# Mutating a minibinder against a dinitrogenase iron-molybdenum cofactor protein

The target is the protein annotated as dinitrogenase iron-molybdenum cofactor, from Peptococcaceae.

Target sequence: MIRVAFCSQNGQYVDAHFASCPHLFVYEIGVRGARPLEKISFSEAEQGEEDRVARRLQALRGCSFLYCRQIGGPAAARLVQSGIYPLKAEAETTIAAASNRLEKLLQTNPPPWLKKQMFRKPIPEQSDVKGGSAHG

Starting minibinder: SKRMDILFSRFDELVESVRGQKLTDEDMEELAKQFIKDNKSLLVENEIPFNHEFFTGMLIAKLYNQ

Predicted starting complex, target first:
Amino acid sequence: MIRVAFCSQNGQYVDAHFASCPHLFVYEIGVRGARPLEKISFSEAEQGEEDRVARRLQALRGCSFLYCRQIGGPAAARLVQSGIYPLKAEAETTIAAASNRLEKLLQTNPPPWLKKQMFRKPIPEQSDVKGGSAHG
Amino acid sequence: SKRMDILFSRFDELVESVRGQKLTDEDMEELAKQFIKDNKSLLVENEIPFNHEFFTGMLIAKLYNQ
């Protein structure tokens, strides 16, 4: 199972900028299907862009991917540093279509690095994941 | 996997080849599409989860110059 967050105005399209999205729709996606897990909403009382980004990043703990329409470089870099991969959706991308693609990937033959993400536990974040072990 | 190590090494080379250039989001999307075309054989097994959406996002992150 992986968790994926979608930046969306209404829960149908991946149509929001990460730093200003009104909602994050979080799905749990696995080999047996995708299901909505959580809707996280952000108030209009937010101040500067750094505060908006920080709040959204905190909400993404435990997610493997973030689907958005747009994202700025600083936020994208912080996501990757945290093991969260930003996906820049094209216009008119639906959450349903995006979720289905991820589900099919997990059902077929997910790459080893994605399997690591499926089992990673970030409590506490002190250790690095080491790859490149000797072959069998 | 070894294929994944090769793929990400080539992606890092792409990032360094364009570092410092003033690229738009559209430019980065086109680079991601070309990268996929150039490395199609490493992607045939569906070991990378996505089309250009993944590599565009990664270009945005990596070219931020961290």

Every structure and every effect on binding described here is a prediction, presumably a reasonable guess, and none has been measured.

## T56F

The complex with the T56F binder is predicted to be far looser than with the starting design, our reference. T56, on the binder's third helix, lies against the target's K88. With phenylalanine there, the binder has no reliable pose. Threonine is compact enough to fit beside a lysine's aliphatic stem, and I suspect a ring needs more room than the site offers.

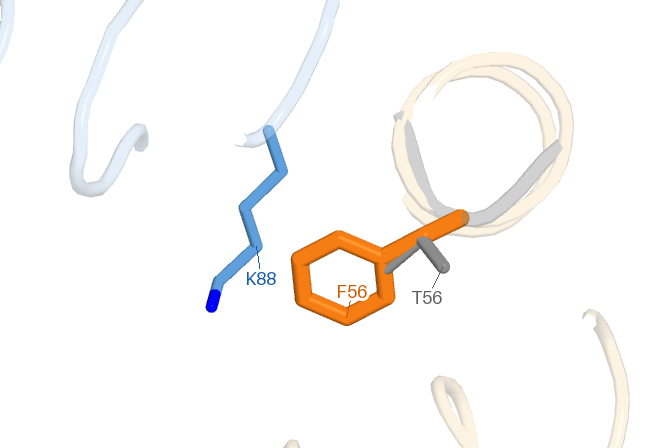
T56F near target K88, laid onto the reference pose, with the old side chain gray, the new one orange and the target's residues blue. The close-ups each come from a single predicted structure, whose polar contacts are dashed; the text counts only contacts that most of the models share.

## S1L

The S1L mutant's predicted affinity sinks far below that of the reference. S1, at the binder's N-terminus, only grazes the target's P112, yet with leucine there the model cannot settle on a docking. So faint a contact does not explain so large an effect.

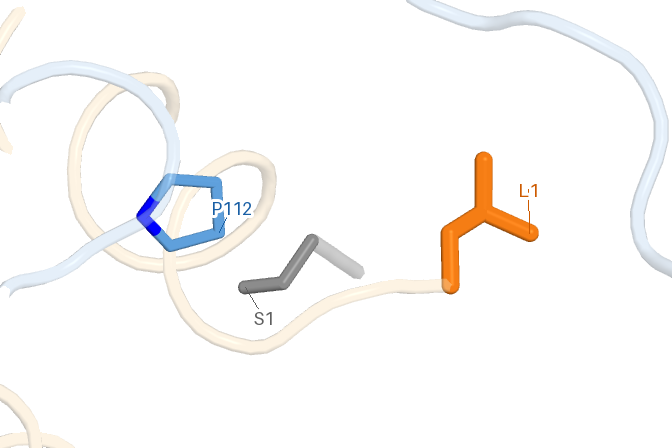
S1L near target P112, laid onto the reference pose.

## E47K/E53L

E47K/E53L: a much worse binder in the prediction. Both positions are on the binder's third helix. E47 merely brushes the target's N109 and P111, but E53 is deeply involved. It hydrogen-bonds to target Y67, forms a salt bridge with R101, lies against Y67, K88 and A89, and makes a backbone-to-backbone hydrogen bond with K88.

The double mutant has no dependable pose. Leucine can supply neither the charge nor the side-chain hydrogen bond, which makes E53L my main suspect, although the charge reversal at 47 cannot be cleared.

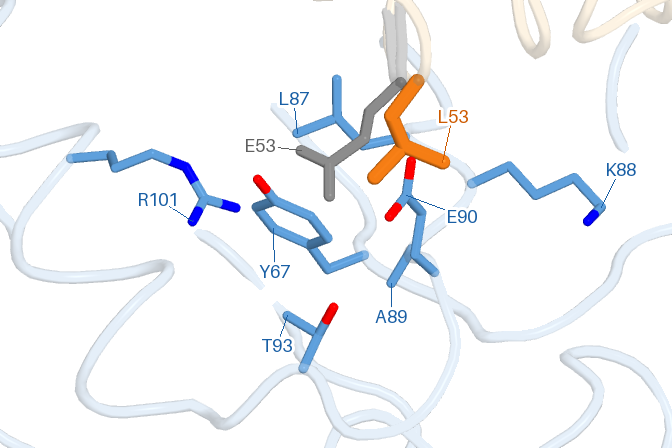
E53L laid onto the reference pose, with target residues including Y67, K88, A89 and R101.

## F54L

By the model's reckoning, F54L is a far weaker binder than the reference. F54, on the binder's third helix, rests on a hydrophobic patch formed by the target's strand residues Y85 and L87 together with W113. The leucine mutant cannot be placed with any assurance. Being hydrophobic is apparently not enough here, and the patch may need the reach and flat face of a ring.

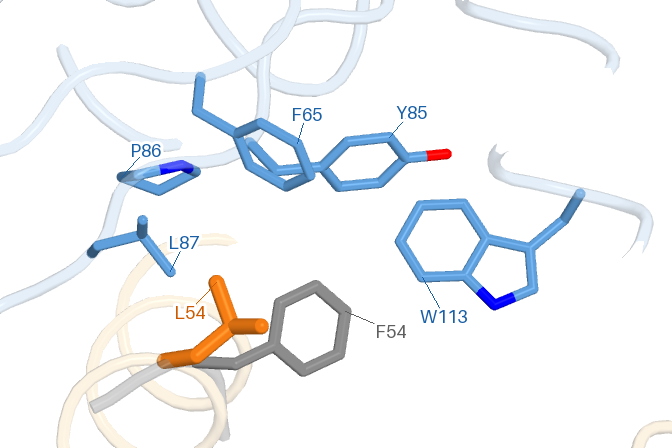
F54L laid onto the reference pose, among target F65, Y85, P86, L87 and W113.

## M4Y/P49I

The complex bearing M4Y/P49I is expected to be tighter than the reference complex. On the binder's first helix, M4 lies against the target's P111. Tyrosine spreads along that loop, covering N109, P110 and P111 and hydrogen-bonding to the backbone of N109. Aromatic rings stack well on prolines, so this is a natural match.

On the third helix, P49 contacts target F65 and L105, whereas isoleucine reaches Y67, L87, L102 and L105, a broader and mostly hydrophobic surface. The neighbors adjust too. Binder I48 meets target R101, F50 meets P111, and E53 gains a hydrogen bond to the backbone of E90, while binder F8 and F54 lose their packing on W113. Either mutation could account for the gain. Both are kept, and this mutant becomes the reference.

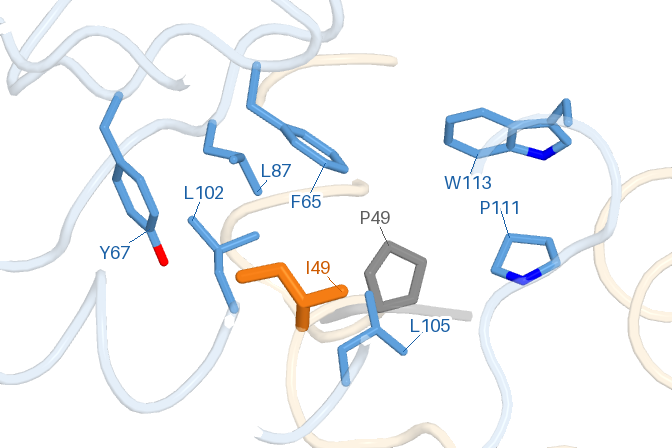
P49I with target residues including F65, Y67, L87, L102 and L105.

## I60A

Computed affinity falls far below the reference with I60A. I60, on the binder's third helix, sits against I71 in a target loop, one branched hydrocarbon against another. With alanine, no convincing pose emerges. A methyl group is presumably too short to bridge the gap.

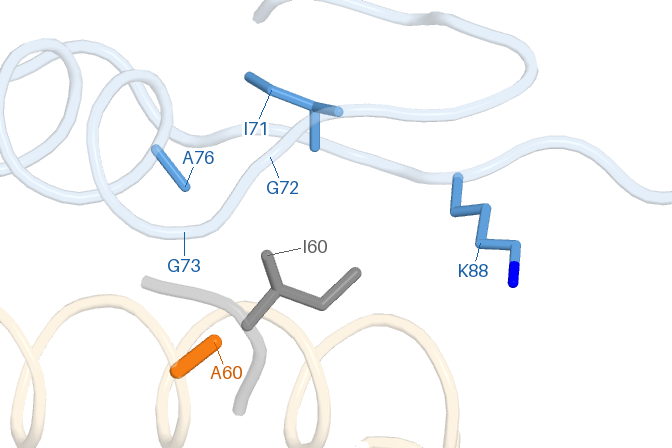
I60A with target I71, G72, G73, A76 and K88.

## N65G

N65G: a predicted loss of binding. N65, in the binder's C-terminal tail, leans on the target's helical A77, and glycine keeps no lasting contact. Further away, binder E53 stops packing against target Y67. Removing the side chain gives up a little surface, and glycine's flexibility may also loosen the end of the preceding helix.

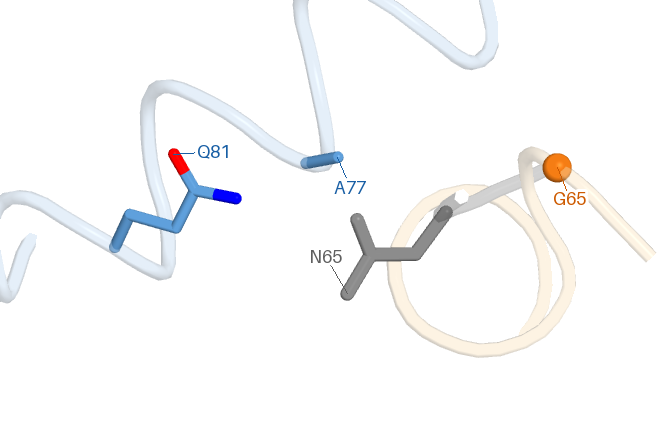
N65G beside target A77 and Q81.

## A61M

The model makes A61M a much weaker binder than the reference. A61, on the binder's third helix, nestles against A76 and V80 of a target helix, and the methionine mutant has no trustworthy pose. Alanine lets two helices approach closely, so I read this as a long side chain forcing them apart.

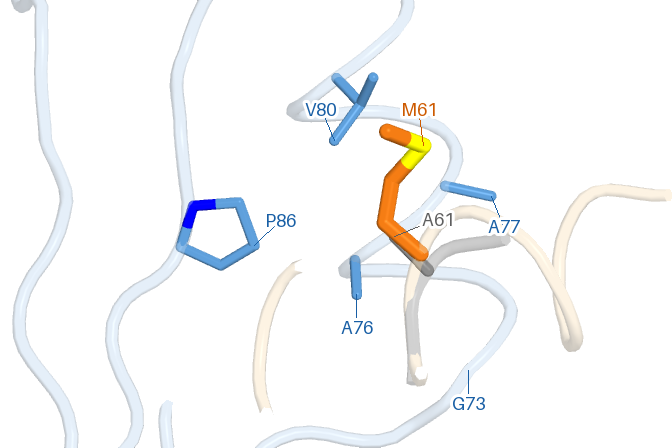
A61M laid onto the reference pose, near target G73, A76, A77, V80 and P86.

## D25S/E29L

With D25S/E29L, the modelled complex is much looser than with the reference. Both acidic residues are on the binder's second helix, in only glancing contact with the target's K88, and the mutant fails to dock consistently. Losing negative charge near a lysine could matter, as could exposing a leucine. These light contacts do not settle it, and the two mutations cannot be separated.

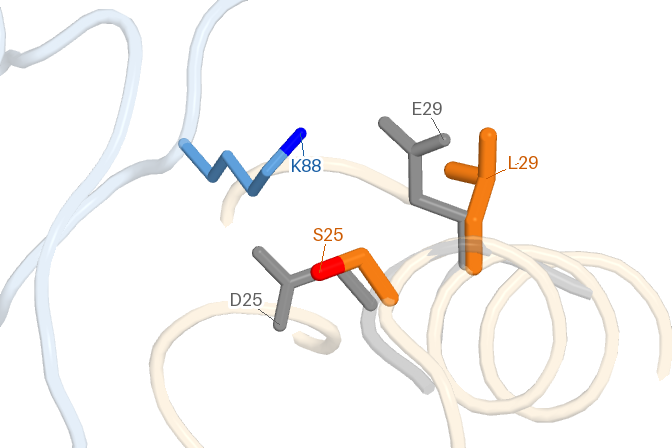
D25S and E29L near target K88, laid onto the reference pose.

## E29R/T56F

The expected affinity of E29R/T56F drops far beneath the reference. Binder E29 skims the target's K88 and T56 lies against it, and once both are replaced the pose is uncertain. Arginine would put a positive charge near that lysine. However, T56F alone was enough to upset the starting design, so this tells us little about E29R.

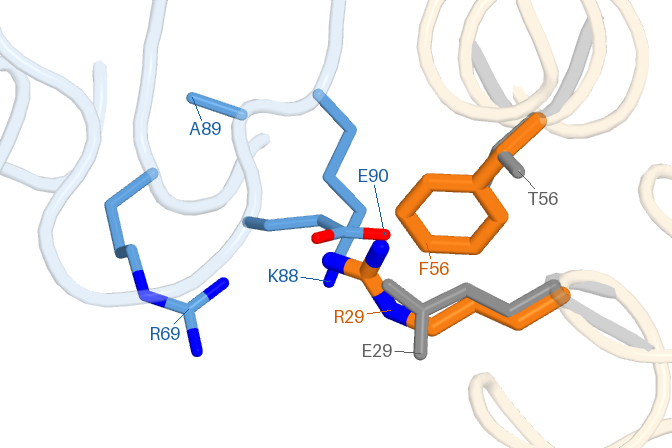
E29R and T56F laid onto the reference pose, with target R69, K88, A89 and E90.

## T24S

T24S: a better binder, according to the prediction. Position 24 is in the loop leading into the binder's second helix, and neither threonine nor serine stays in touch with the target. The differences appear elsewhere, as binder E53 gains a hydrogen bond to target T93 and binder Y64 settles against A77.

Both serine and threonine can cap the start of a helix, so a subtle shift in the binder's own structure is conceivable, but no direct contact explains the gain. T24S joins M4Y/P49I in the reference.

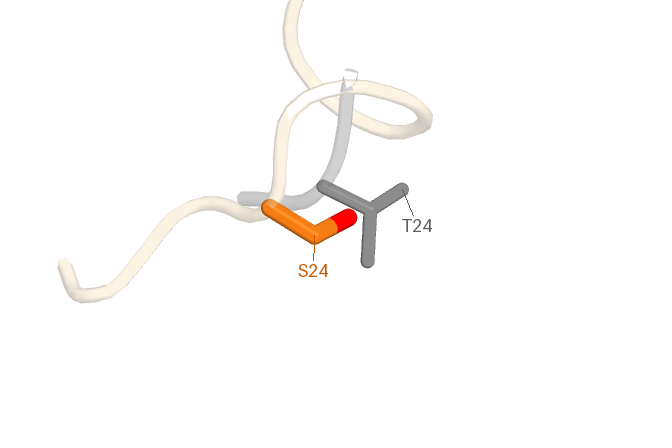
T24S, with no target residue close enough to be drawn.

## I60L

As the model sees it, I60L binds more weakly than the reference. Isoleucine at this third-helix position packs against the target's I71, while leucine only brushes I71, G73, A76 and K88. Binder I48 picks up target K104, but I49 loses Y67 and E53 loses its hydrogen bond to T93.

Leucine has the same volume as isoleucine and branches one carbon further out. Taken with the larger predicted loss for alanine, this suggests that the site needs bulk and also cares about its shape.

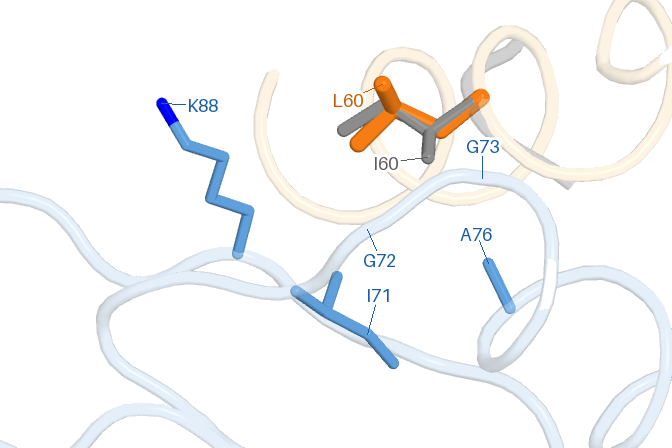
I60L with target I71, G72, G73, A76 and K88.

## D25E/F54Y

The D25E/F54Y complex is predicted to be far looser than that of the reference. D25, on the binder's second helix, now just touches the target's I71, while F54 sits on F65, Y85 and L87. The mutant has no well-defined pose.

Both mutations look conservative, but tyrosine would bring a hydroxyl into a hydrophobic patch, where it may find neither room nor a partner. Together with F54L, that would point to a site fitted to phenylalanine, though D25E may share the blame.

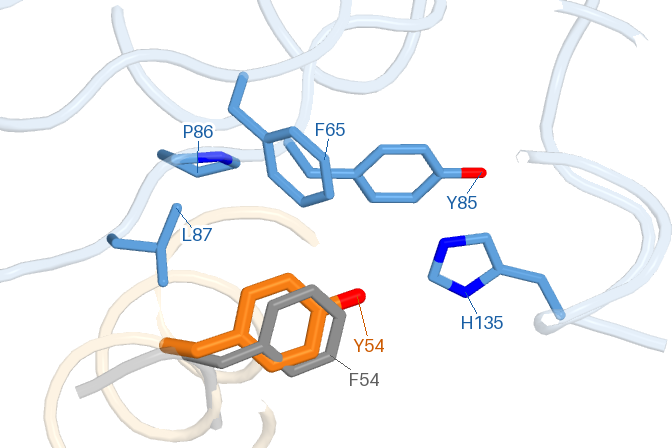
F54Y laid onto the reference pose, with target residues including F65, Y85, P86 and L87.

## S1A/F8L

The predicted affinity of S1A/F8L slips below that of the reference. Binder S1 grazes the target's N109 and P112, and F8, on the first helix, grazes W113. Neither replacement holds a contact.

More telling is that binder Y4, which lies between them, loses its hydrogen bond to N109 and its packing on N109 and P110, although I49 regains target F65. One or both of the original residues may help to hold the first helix where Y4 can reach the loop.

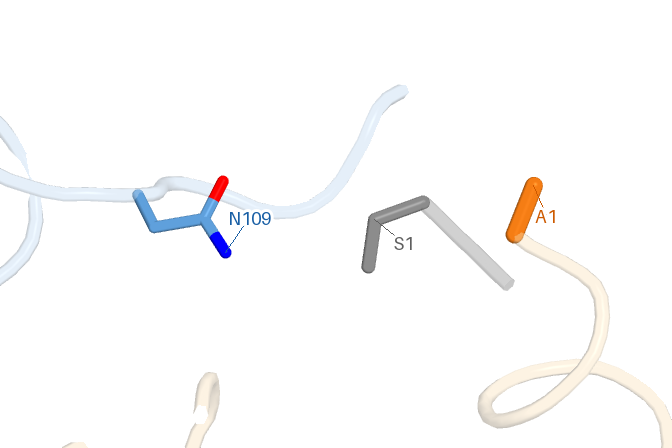
S1A near target N109.

## N46K

N46K: a much poorer binder in the prediction. N46, early in the binder's third helix, has only a faint contact with the target's L105. Lysine reaches over to T108, but binder Y4 lets go of its packing on N109 and P110.

As with S1A/F8L, a predicted loss coincides with Y4 slipping from the loop. The longer, charged side chain may disturb that corner of the interface, though the contacts hardly account for the size of the effect.

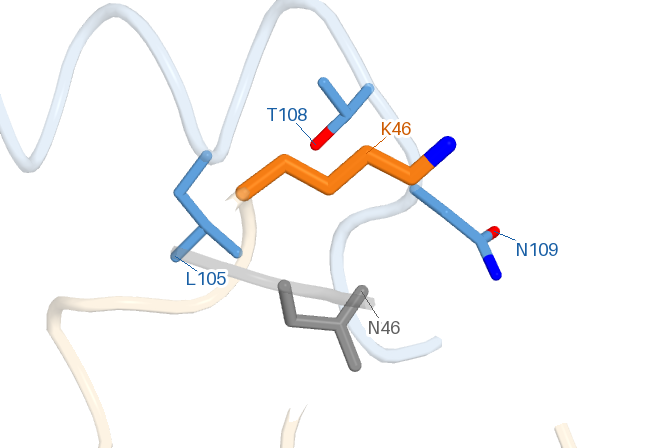
N46K with target L105, T108 and N109.

## T56L

The model reckons T56L a far weaker binder than the reference. Threonine's contact with the target's K88 gives way to a complex with no settled pose. Phenylalanine and leucine have now each had this effect. Both are larger than threonine and both lack its hydroxyl, so crowding, lost polarity or the two together could be responsible.

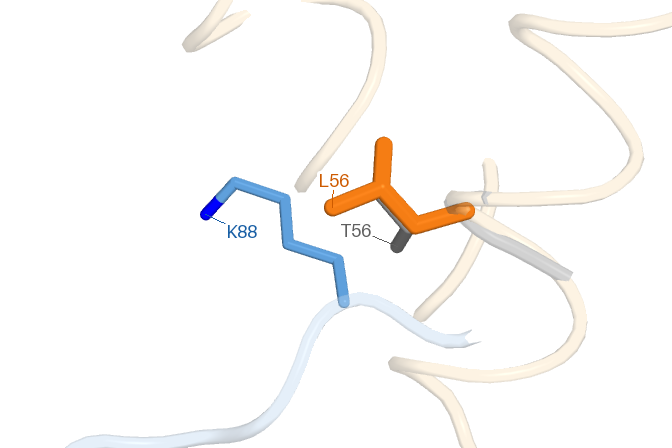
T56L near target K88, laid onto the reference pose.

## Y4L/A61P

A binder bearing Y4L/A61P is expected to form a much looser complex than the reference. Y4 covers the target's N109, P110 and P111 and hydrogen-bonds to the N109 backbone, while A61 fits against A76 and V80. The mutant cannot be docked reliably.

Leucine gives up both the ring and the hydroxyl. Proline, lacking an amide hydrogen, would tend to distort the binder's third helix where it meets the target. Either could be enough.

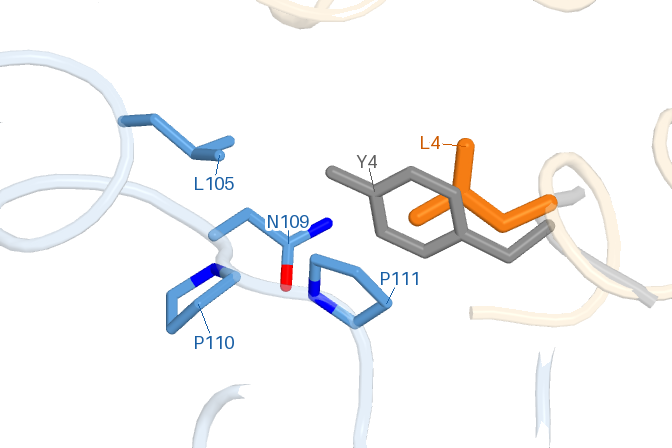
Y4L laid onto the reference pose, with target L105, N109, P110 and P111.

## N51F

The N51F mutant's computed affinity rises far above the reference. The direct contacts of this third-helix position are modest: asparagine brushes the target's R101, and phenylalanine brushes P111.

More happens around it. Binder Y4 extends onto target P112, F8 packs against P111 and F50 against F65, while I48 leaves R101 and I49 leaves Y67 and L87. My inference is that the ring reseats its neighbors, perhaps by packing within the binder, and so presents the other aromatics better to the proline-rich loop and the hydrophobic surface beside it. N51F is carried into the reference.

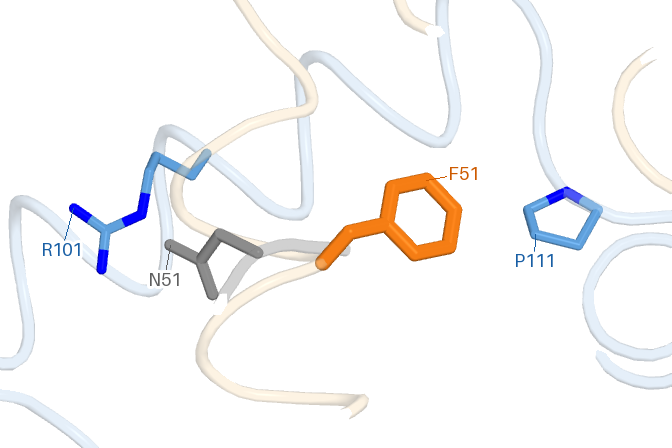
N51F with target R101 and P111.

## E29G

E29G: essentially no change in predicted binding. In the current reference, E29 on the binder's second helix forms a salt bridge with the target's K88, and glycine leaves no stable contact. Exposed salt bridges often contribute little because water competes for both charges, which may be the case here. It also cautions against blaming the D25S/E29L result simply on the lost charge at 29. The reference keeps E29.

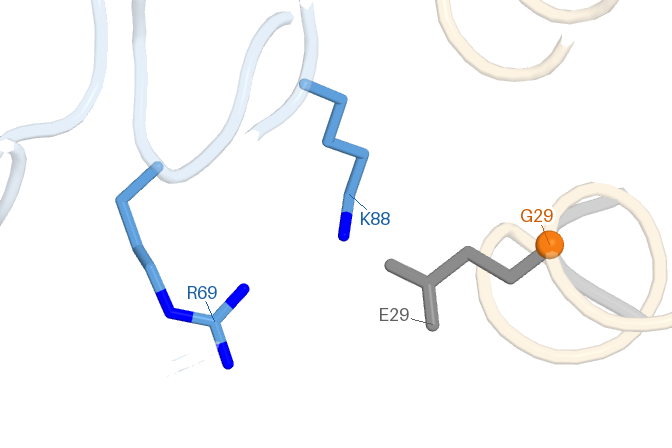
E29G with target R69 and K88.

## The resulting design

The best design overall is M4Y/T24S/P49I/N51F. It is predicted to bind far better than the starting minibinder, and its interface is modelled with confidence.

Final sequence: SKRYDILFSRFDELVESVRGQKLSDEDMEELAKQFIKDNKSLLVENEIIFFHEFFTGMLIAKLYNQ

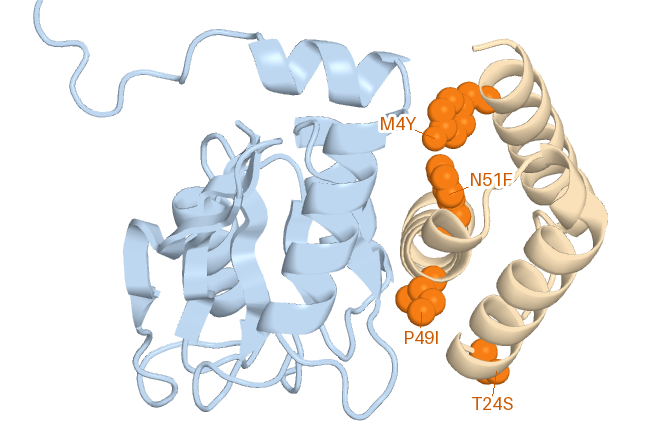
The whole final complex, with the target pale blue, the binder pale orange and the side chains that differ from the start as orange spheres.

## What this target wants from a binder

The predictions favor an interface carried by the binder's third helix, with closely fitted hydrophobic side chains. F50 covers target F65, L87, L102 and L105, F54 covers Y85, L87 and W113, and M58 lies on V80 and Y85. Position 54 does best with phenylalanine, and 60 with isoleucine against target I71. Small residues are preferred where space looks tight: threonine at 56 against K88, and alanine at 61 against A76 and V80. Beyond the helix, Y64 rests on target G73 and P74, and asparagine is preferred to glycine at 65.

The polar center appears to be binder E53, whose carboxylate engages target Y67 and R101 while its backbone pairs with K88. Binder H52 adds a hydrogen bond to E90. The salt bridge from binder E29, by contrast, seems dispensable.

At the target's loop from N109 to P112, the predictions favor aromatics, with Y4 supplying both a ring and a hydrogen bond and F8 alongside. Y4 arrived together with I49, which ends up against target R101, so they share the credit. Phenylalanine at 51 and serine at 24 seem to help indirectly.

The predictions argue against larger residues at 56 or 61, against leucine at 54, against alanine or leucine at 60, and probably against removing the acid at 53. They also argue against treating lightly contacting positions as free to change, since leucine at 1 and lysine at 46 each bring a large computed loss of binding.